The target is an HPt domain-containing protein from Pirellulales.

Target sequence: MRTITSPHDGHDSSSAPMDVPDALSRLGDDRELLSAIIEIFLEDYPALLDKIRRAVMGNDPPTLQRAAHNLKGLAVTLSAGDVAAAASRLEHMGSANCLSDAAAAVAELESHLNDLNSAAQRYVKNPR

Starting binder: RRRRRTRRSRRRYRILARYIFRRLGRSPRVARAVRAVEEEDDAEGSFAFLAILIQDLVDYVANQ

Co-folded model of the target and the binder:
């Protein structure tokens, strides 16, 4: 029986990778500042993601916790809720020393980061 | 194997940290955070210090 009862179907705005109006508001509507933060994100998140992957593969909860915490801070700054939530899950797995679901959580994080990467690149090409 | 620490990347962090510093003023706490960003060779460490400055700015704006 195919039943469509997913609560995820009704919200396009909740699926947006980055809430630009919210991020601007929190930064005092400073478009240059937001663009600069986004450029740093685009340059540096791959290294942070790689550190997260290595911490999971090497069963290193303290490193996982710290790297995920830093990525969460990046995502919160950009009002990127899905990335922030995925990073927070990994941070908590590290702090709880419970990594059994960490590989799946990394895959979810990577998916959200790909979406955020695309949105971030579009923004820096055409900031308002 | 480690890739980063380009001159461009370090300059980008310094410029942004100093921009935020001018907006927040010259408190000793903020000045220490700027120096930490400037002195850190590791990109992940540099962002961690910068994130502190950004959060301070967000808090400052929220309390206007």
């Amino acid at each position: 029986m195919r039943t469509i009862t997913s609560p995820h179907d009704g919200h396009d705005s909740s699926s947006a990778p980055m809430d630009v109006p919210d991020a601007l508001s929190r930064l005092g509507d400073d478009r240059e500042l937001l663009s600069a933060i986004i450029e740093i994100f685009l340059e540096d998140y791959p290294a942070l993601l790689d550190k997260i992957r290595r911490a999971v593969m090497g069963n290193d909860p303290p490193t996982l916790q710290r790297a995920a915490h830093n990525l969460k801070g990046l995502a919160v700054t950009l009002s990127a809720g899905d990335v922030a939530a995925a990073a927070s899950r990994l941070e908590h797995m590290g702090s709880a020393n419970c990594l059994s679901d960490a590989a799946a959580a990394v895959a979810e994080l990577e998916s959200h980061l790909n979406d955020l990467n695309s949105a971030a690149q579009r923004y820096v090409k055409n900031p308002r | 194997r480690r890739r980063r620490r380009t001159r461009r990347s370090r300059r980008r962090y310094r410029i942004l940290a100093r921009y935020i510093f001018r907006r927040l003023g010259r408190s000793p706490r903020v000045a220490r955070a700027v120096r930490a960003v400037e002195e850190e060779d590791d990109a992940e460490g540099s962002f961690a210090f910068l994130a502190i400055l950004i959060q301070d700015l967000v808090d400052y704006v929220a309390n206007q």

All structures and effects described here are computed predictions, and none has been confirmed by experiment.

## Variant 1: Y19R/R23V/E44D/I52E

Y19R/R23V/E44D/I52E is a large predicted loss against the starting binder, which remains the working design. On binder helix 1, Y19 hydrogen-bonds to target D30 and rests on L33, while R23 forms a salt bridge with the same D30. On helix 3, E44 lies against target L48 and I52 has no steady partner. The variant cannot be placed reliably on the target, and no single mutation can be blamed.

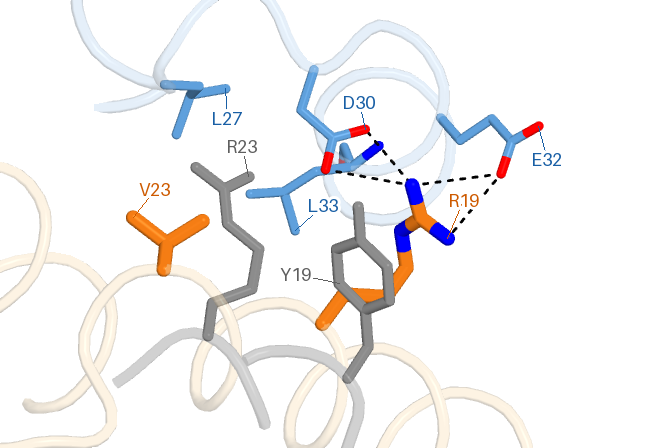
Y19R/R23V near target D30, E32 and L33, with old side chains in gray, new ones in orange and target residues in blue. In every panel, a dashed line is a polar contact in that particular model; only those that persist from model to model count as bonds in the text.

## Variant 2: R3K/R4L/F47K/L50K

R3K/R4L/F47K/L50K is expected to hurt badly. Binder R3 and R4, on helix 1, make no lasting contact. On helix 3, F47 packs against target I40 and L74, and L50 grazes that same I40. No dependable complex emerges. Putting charged lysines against nonpolar side chains is a plausible cost, though it is not tested separately.

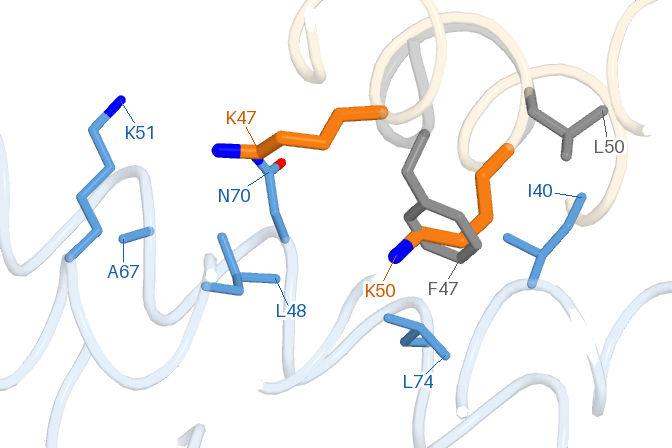
F47K/L50K laid onto the earlier pose, near target I40, L48 and L74.

## Variant 3: R1K

With R1K, predicted binding is essentially unchanged. Neither arginine nor lysine at the binder's first position engages the target steadily, and both carry a positive charge. The mutation is not kept.

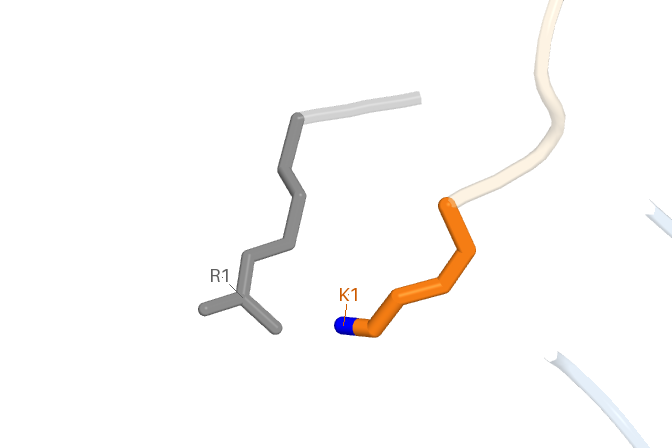
R1K with the old binder laid onto the new pose and no target residue close enough to draw.

## Variant 4: I54M

I54M is computed to be unfavorable. Binder I54, on helix 3, sits against target I37 and T77, whereas methionine only brushes T77 and the binder adopts a different pose. The branched, more rigid isoleucine may fit this surface better than a flexible chain of similar hydrophobicity.

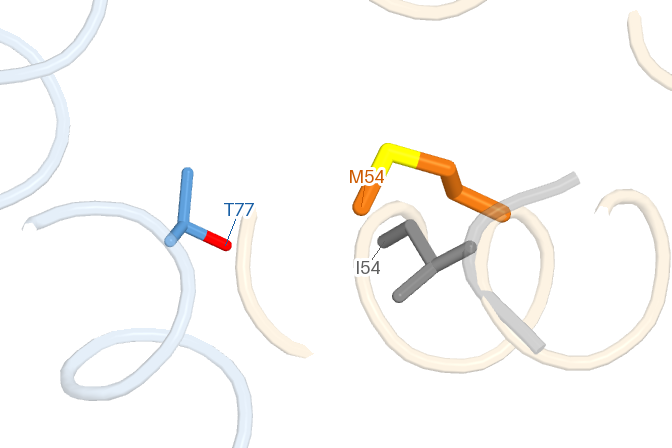
I54M beside target T77, with the old binder laid onto the new pose.

## Variant 5: R12K/E44D

The pair R12K/E44D is predicted to diminish binding sharply. Binder R12, on helix 1, lies across target E39 and I40 and forms salt bridges with E39 and E43. Binder E44 touches target L48. Both mutations preserve charge but alter reach and hydrogen-bonding geometry, and the variant has no well-defined placement. Their separate effects cannot be read from this result.

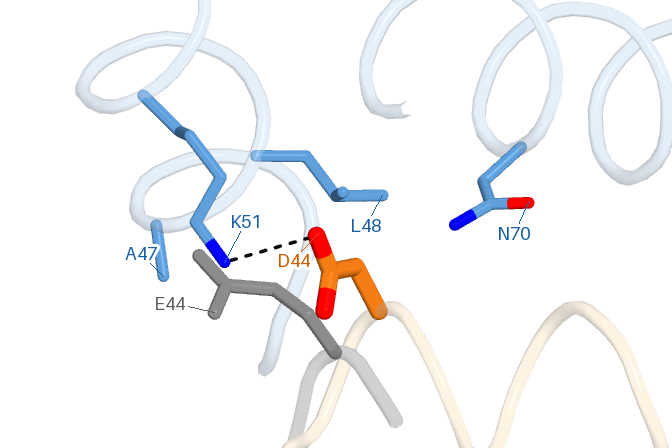
Binder E44D near target A47, L48, K51 and N70.

## Variant 6: R23V

Alone, R23V is computed to be about neutral, and it is not carried forward. The binder gives up its salt bridge to target D30 and settles differently, with valine lightly touching target R26 and L27. The new pose may compensate for the missing charge pair. This mutation by itself therefore does not reproduce the loss in variant 1.

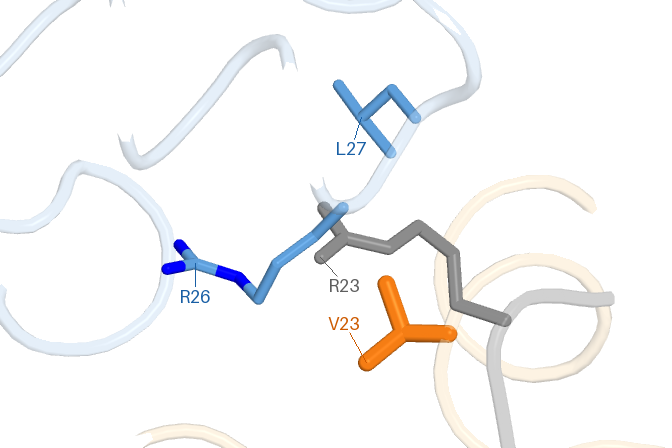
R23V near target R26 and L27, with the old binder laid onto the new pose.

## Variant 7: Y13L

Y13L brings a large predicted loss. On binder helix 1, Y13 packs against target I40 and D44 and hydrogen-bonds to that aspartate. With leucine, the binder's position becomes uncertain. Leucine offers nonpolar bulk but neither a ring nor a side-chain hydrogen bond donor, so one or both features probably matter here.

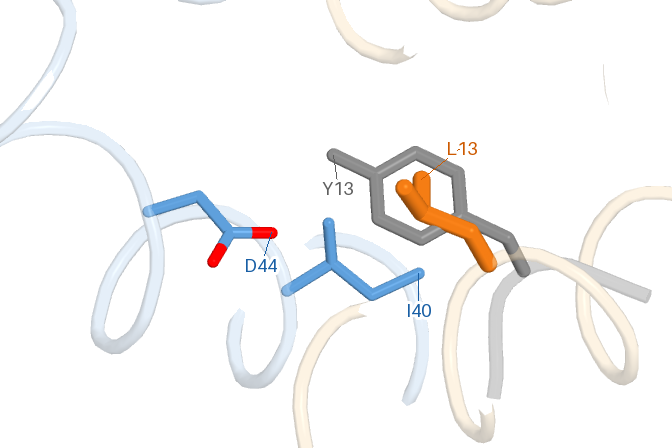
Y13L beside target I40 and D44.

## Variant 8: S9K/R12Y/Y13R/R23N

Together, S9K/R12Y/Y13R/R23N are computed to be strongly unfavorable. Binder S9 only skims target E43 and D44, but the other residues anchor helix 1 through polar contacts: R12 to target E39 and E43, Y13 to target D44, and R23 to target D30. Replacing them all at once may explain why no reliable complex is predicted.

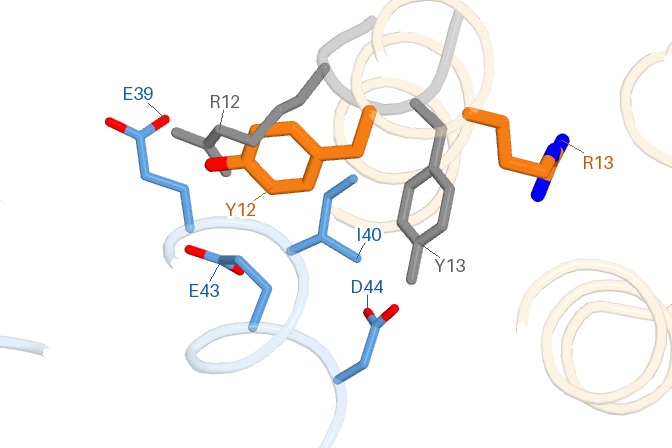
R12Y/Y13R near target E39, I40, E43 and D44.

## Variant 9: S9E

S9E is expected to hurt greatly. The binder's small serine sits just within reach of target E43 and D44, and the glutamate variant finds no clear docking position. Repulsion between acidic groups is a reasonable suspect, although added size could also contribute.

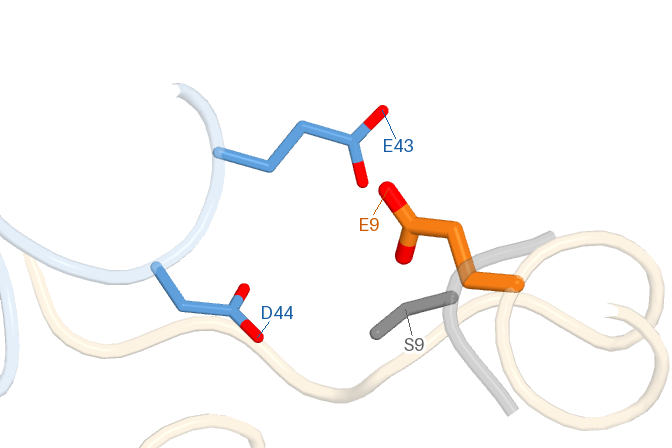
S9E beside target E43 and D44.

## Variant 10: S9R

For S9R, the result is a large predicted loss. Arginine should complement target E43 and D44, which serine only grazes, yet the binder again lacks a dependable placement. Charge alone cannot account for both substitutions, and the contacts leave this outcome unexplained.

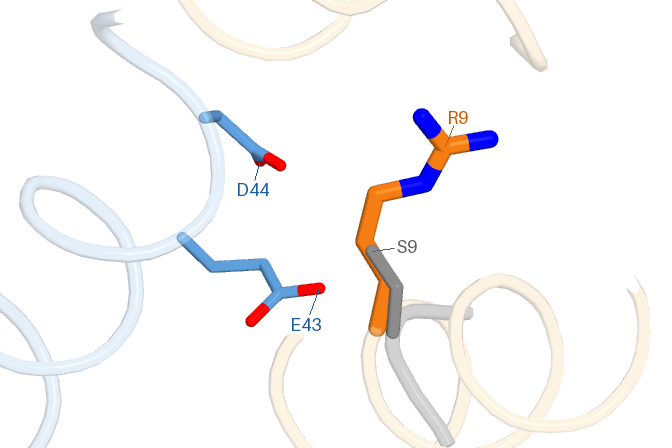
S9R beside target E43 and D44.

## Variant 11: E44K

E44K is predicted to diminish binding severely. Binder E44 rests on target L48, while the lysine variant is too uncertainly positioned to assign contacts. Target K51 is nearby, so the charge reversal may bring two positive groups together.

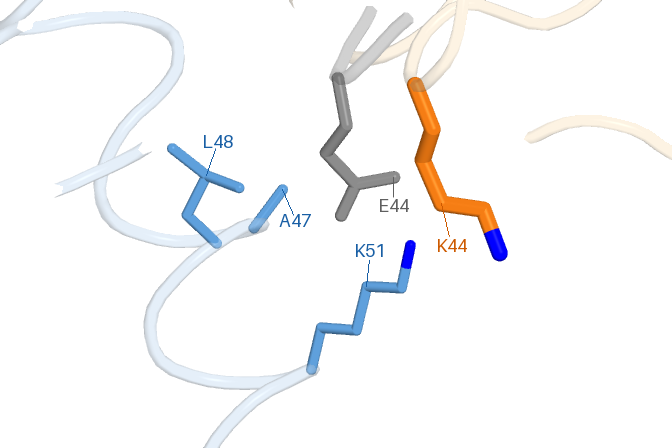
Binder E44K near target A47, L48 and K51.

## Variant 12: A51L

A51L gives a large predicted gain and becomes the working design. Alanine at this position on binder helix 3 makes no steady contact, but leucine reaches target N70 and G73. Glycine has no side chain, so it can leave a hollow on a helix surface, which leucine probably fills.

Other contacts adjust as well. Binder F47 gains packing against target N70, while binder R12 loses its packing on target E39 and binder L16 on target A36 and I37. The additions on helix 3 appear to outweigh these losses on helix 1.

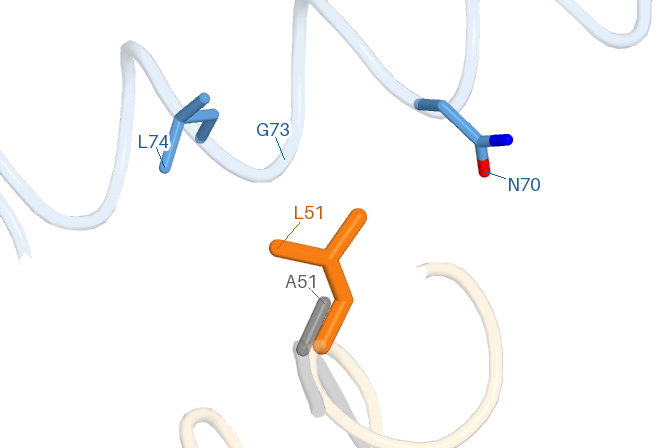
A51L against target N70, G73 and L74.

## Variant 13: R23N/E44D

R23N/E44D is computed to be highly unfavorable. In the working design, binder E44 now packs against target K51 and forms a salt bridge with it, while binder R23 still pairs with target D30. The variant alters both charge pairs and has no trustworthy pose. This comparison alone cannot say which change is responsible.

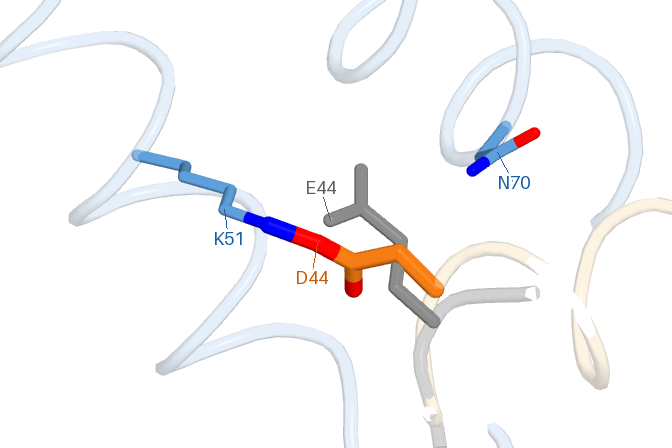
Binder E44D near target K51 and N70.

## Variant 14: E44D

By itself, E44D is expected to help, and it joins A51L in the working design. The binder's new aspartate keeps the salt bridge to target K51 without glutamate's packing contact. The shorter side chain may hold the charge at a more suitable distance.

Variant 13 differs from this one only by R23N, which points to asparagine as the source of that loss. Removing the bridge to target D30 may be part of the reason, although the starting binder tolerates R23V with a shift in pose.

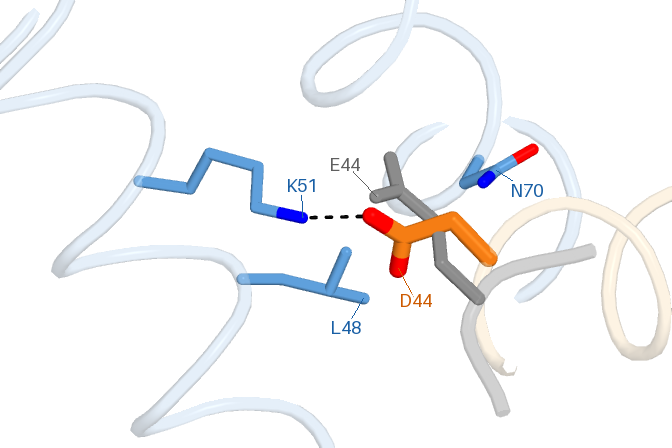
Binder E44D with target L48, K51 and N70.

## Variant 15: S9R

On the current working design, S9R is a predicted loss. Binder S9 now hydrogen-bonds to target D44, and arginine replaces that bond with a salt bridge. Binder L51 and V61 gain packing on target L74 and R26, respectively. However, binder R8 loses its salt bridge to target E43, and binder Y13 no longer packs against target D44. The long side chain may cost its neighbors more than it contributes, and serine stays.

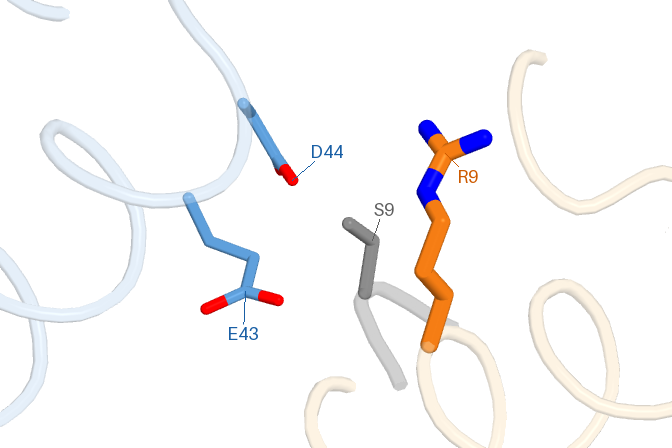
S9R next to target E43 and D44.

## Variant 16: R5K/S9V/R23F/D44E

R5K/S9V/R23F/D44E is expected to hurt substantially. Binder R5, on helix 1, has only glancing contact with target E43 and P46. Valine cannot supply serine's side-chain hydrogen bond to target D44, phenylalanine cannot form a salt bridge with target D30, and D44E undoes the favorable shortening opposite target K51. The complex is poorly defined, and several of these changes could contribute.

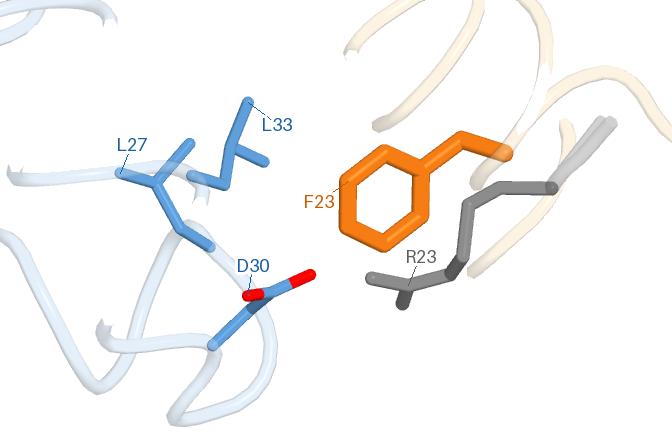
R23F laid onto the earlier pose, near target L27, D30 and L33.

## Variant 17: R35A/F47L

R35A/F47L is predicted to boost binding, and both mutations are carried forward. Position 35, on binder helix 2, has no steady target contact before or after. Leucine at binder position 47 retains phenylalanine's contacts with target N70 and L74. Binder L51 gains packing on target L74, while binder Y19 loses its packing on target D30. A smaller residue at 47 may let helix 3 seat more closely, but its effect is not separated from that of R35A.

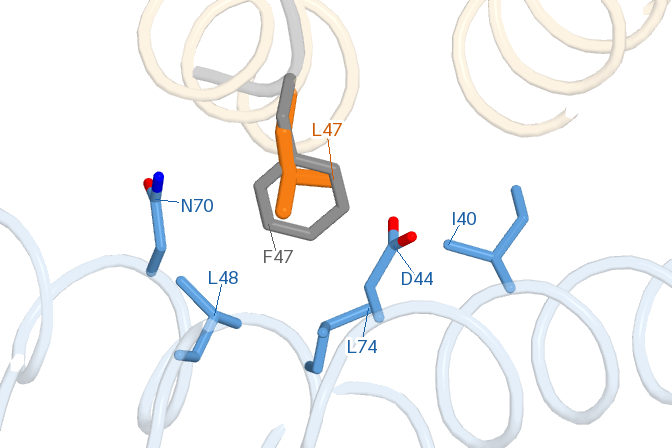
F47L among target I40, D44, L48, N70 and L74.

## Variant 18: S9R/Y13H/I52Q/L57Y

S9R/Y13H/I52Q/L57Y is computed to be favorable, and all four mutations enter the working design. Binder R9 trades serine's hydrogen bond for packing and a salt bridge with target D44. Binder H13 preserves tyrosine's contact with target I40 and its hydrogen bond to target D44, though not the packing on that aspartate. On helix 3, Y57 lies against target L27 and L33, where leucine only grazed L33. Binder position 52 remains without a steady partner.

Elsewhere, binder R8 and R12 gain packing on target E43, as does binder L16 on target I40. Binder R5 and I54 lose theirs on target E43 and T77, respectively. S9R is unfavorable both times it is tried alone, so the smaller histidine may make room for it, or other gains may simply cover its cost.

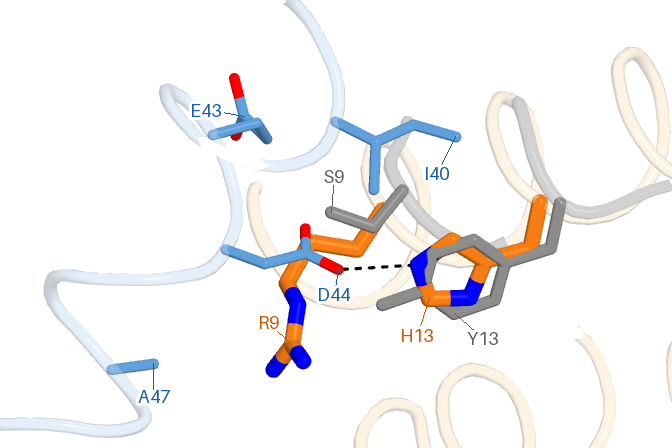
S9R/Y13H near target I40, E43, D44 and A47.

## The final design

Variant 18 is the best design overall, a large predicted gain over the start with a confidently modelled interface. It carries S9R/Y13H/R35A/E44D/F47L/A51L/I52Q/L57Y.

Final binder: RRRRRTRRRRRRHRILARYIFRRLGRSPRVARAVAAVEEEDDADGSLAFLLQLIQDYVDYVANQ

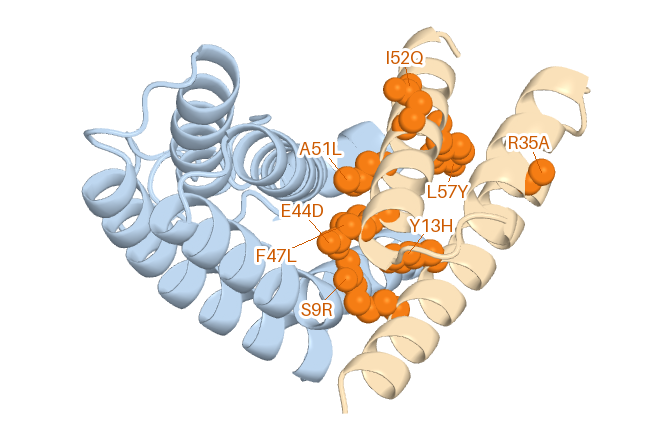
The whole final complex, with the target in pale blue, the binder in pale orange and side chains that differ from the start as orange spheres.

## What this target wants from a binder

Along binder helix 3, the predictions favor well-fitted, largely nonpolar side chains. The clearest case is leucine at 51, covering target N70, G73 and L74. Leucine or phenylalanine at 47 shares that patch, and isoleucine at 54, against target I37, is preferred to methionine. Binder Y57, V58 and V61 extend the contact to target R26, L27, G28 and L33, though their individual contributions are untested. Opposite target K51, binder position 44 favors an acid, with aspartate ahead of glutamate once L51 is present.

Along helix 1, the favored designs match acidic target residues with positive charges and hydrogen bond donors. Binder R8 and R12 meet target E43, binder Y19 and R23 meet target D30, and binder L16 covers target L33 and I40 between them. Position 13 appears to need a ring that can both rest on target I40 and hydrogen-bond to target D44, as tyrosine and histidine do.

The predictions argue against leucine at binder position 13, glutamate at 9, lysine at 44, asparagine at 23 and, less certainly, lysines at 47 and 50. Arginine at 9 appears in a favorable variant only alongside other mutations, so even a complementary charge has to be judged together with its neighbors.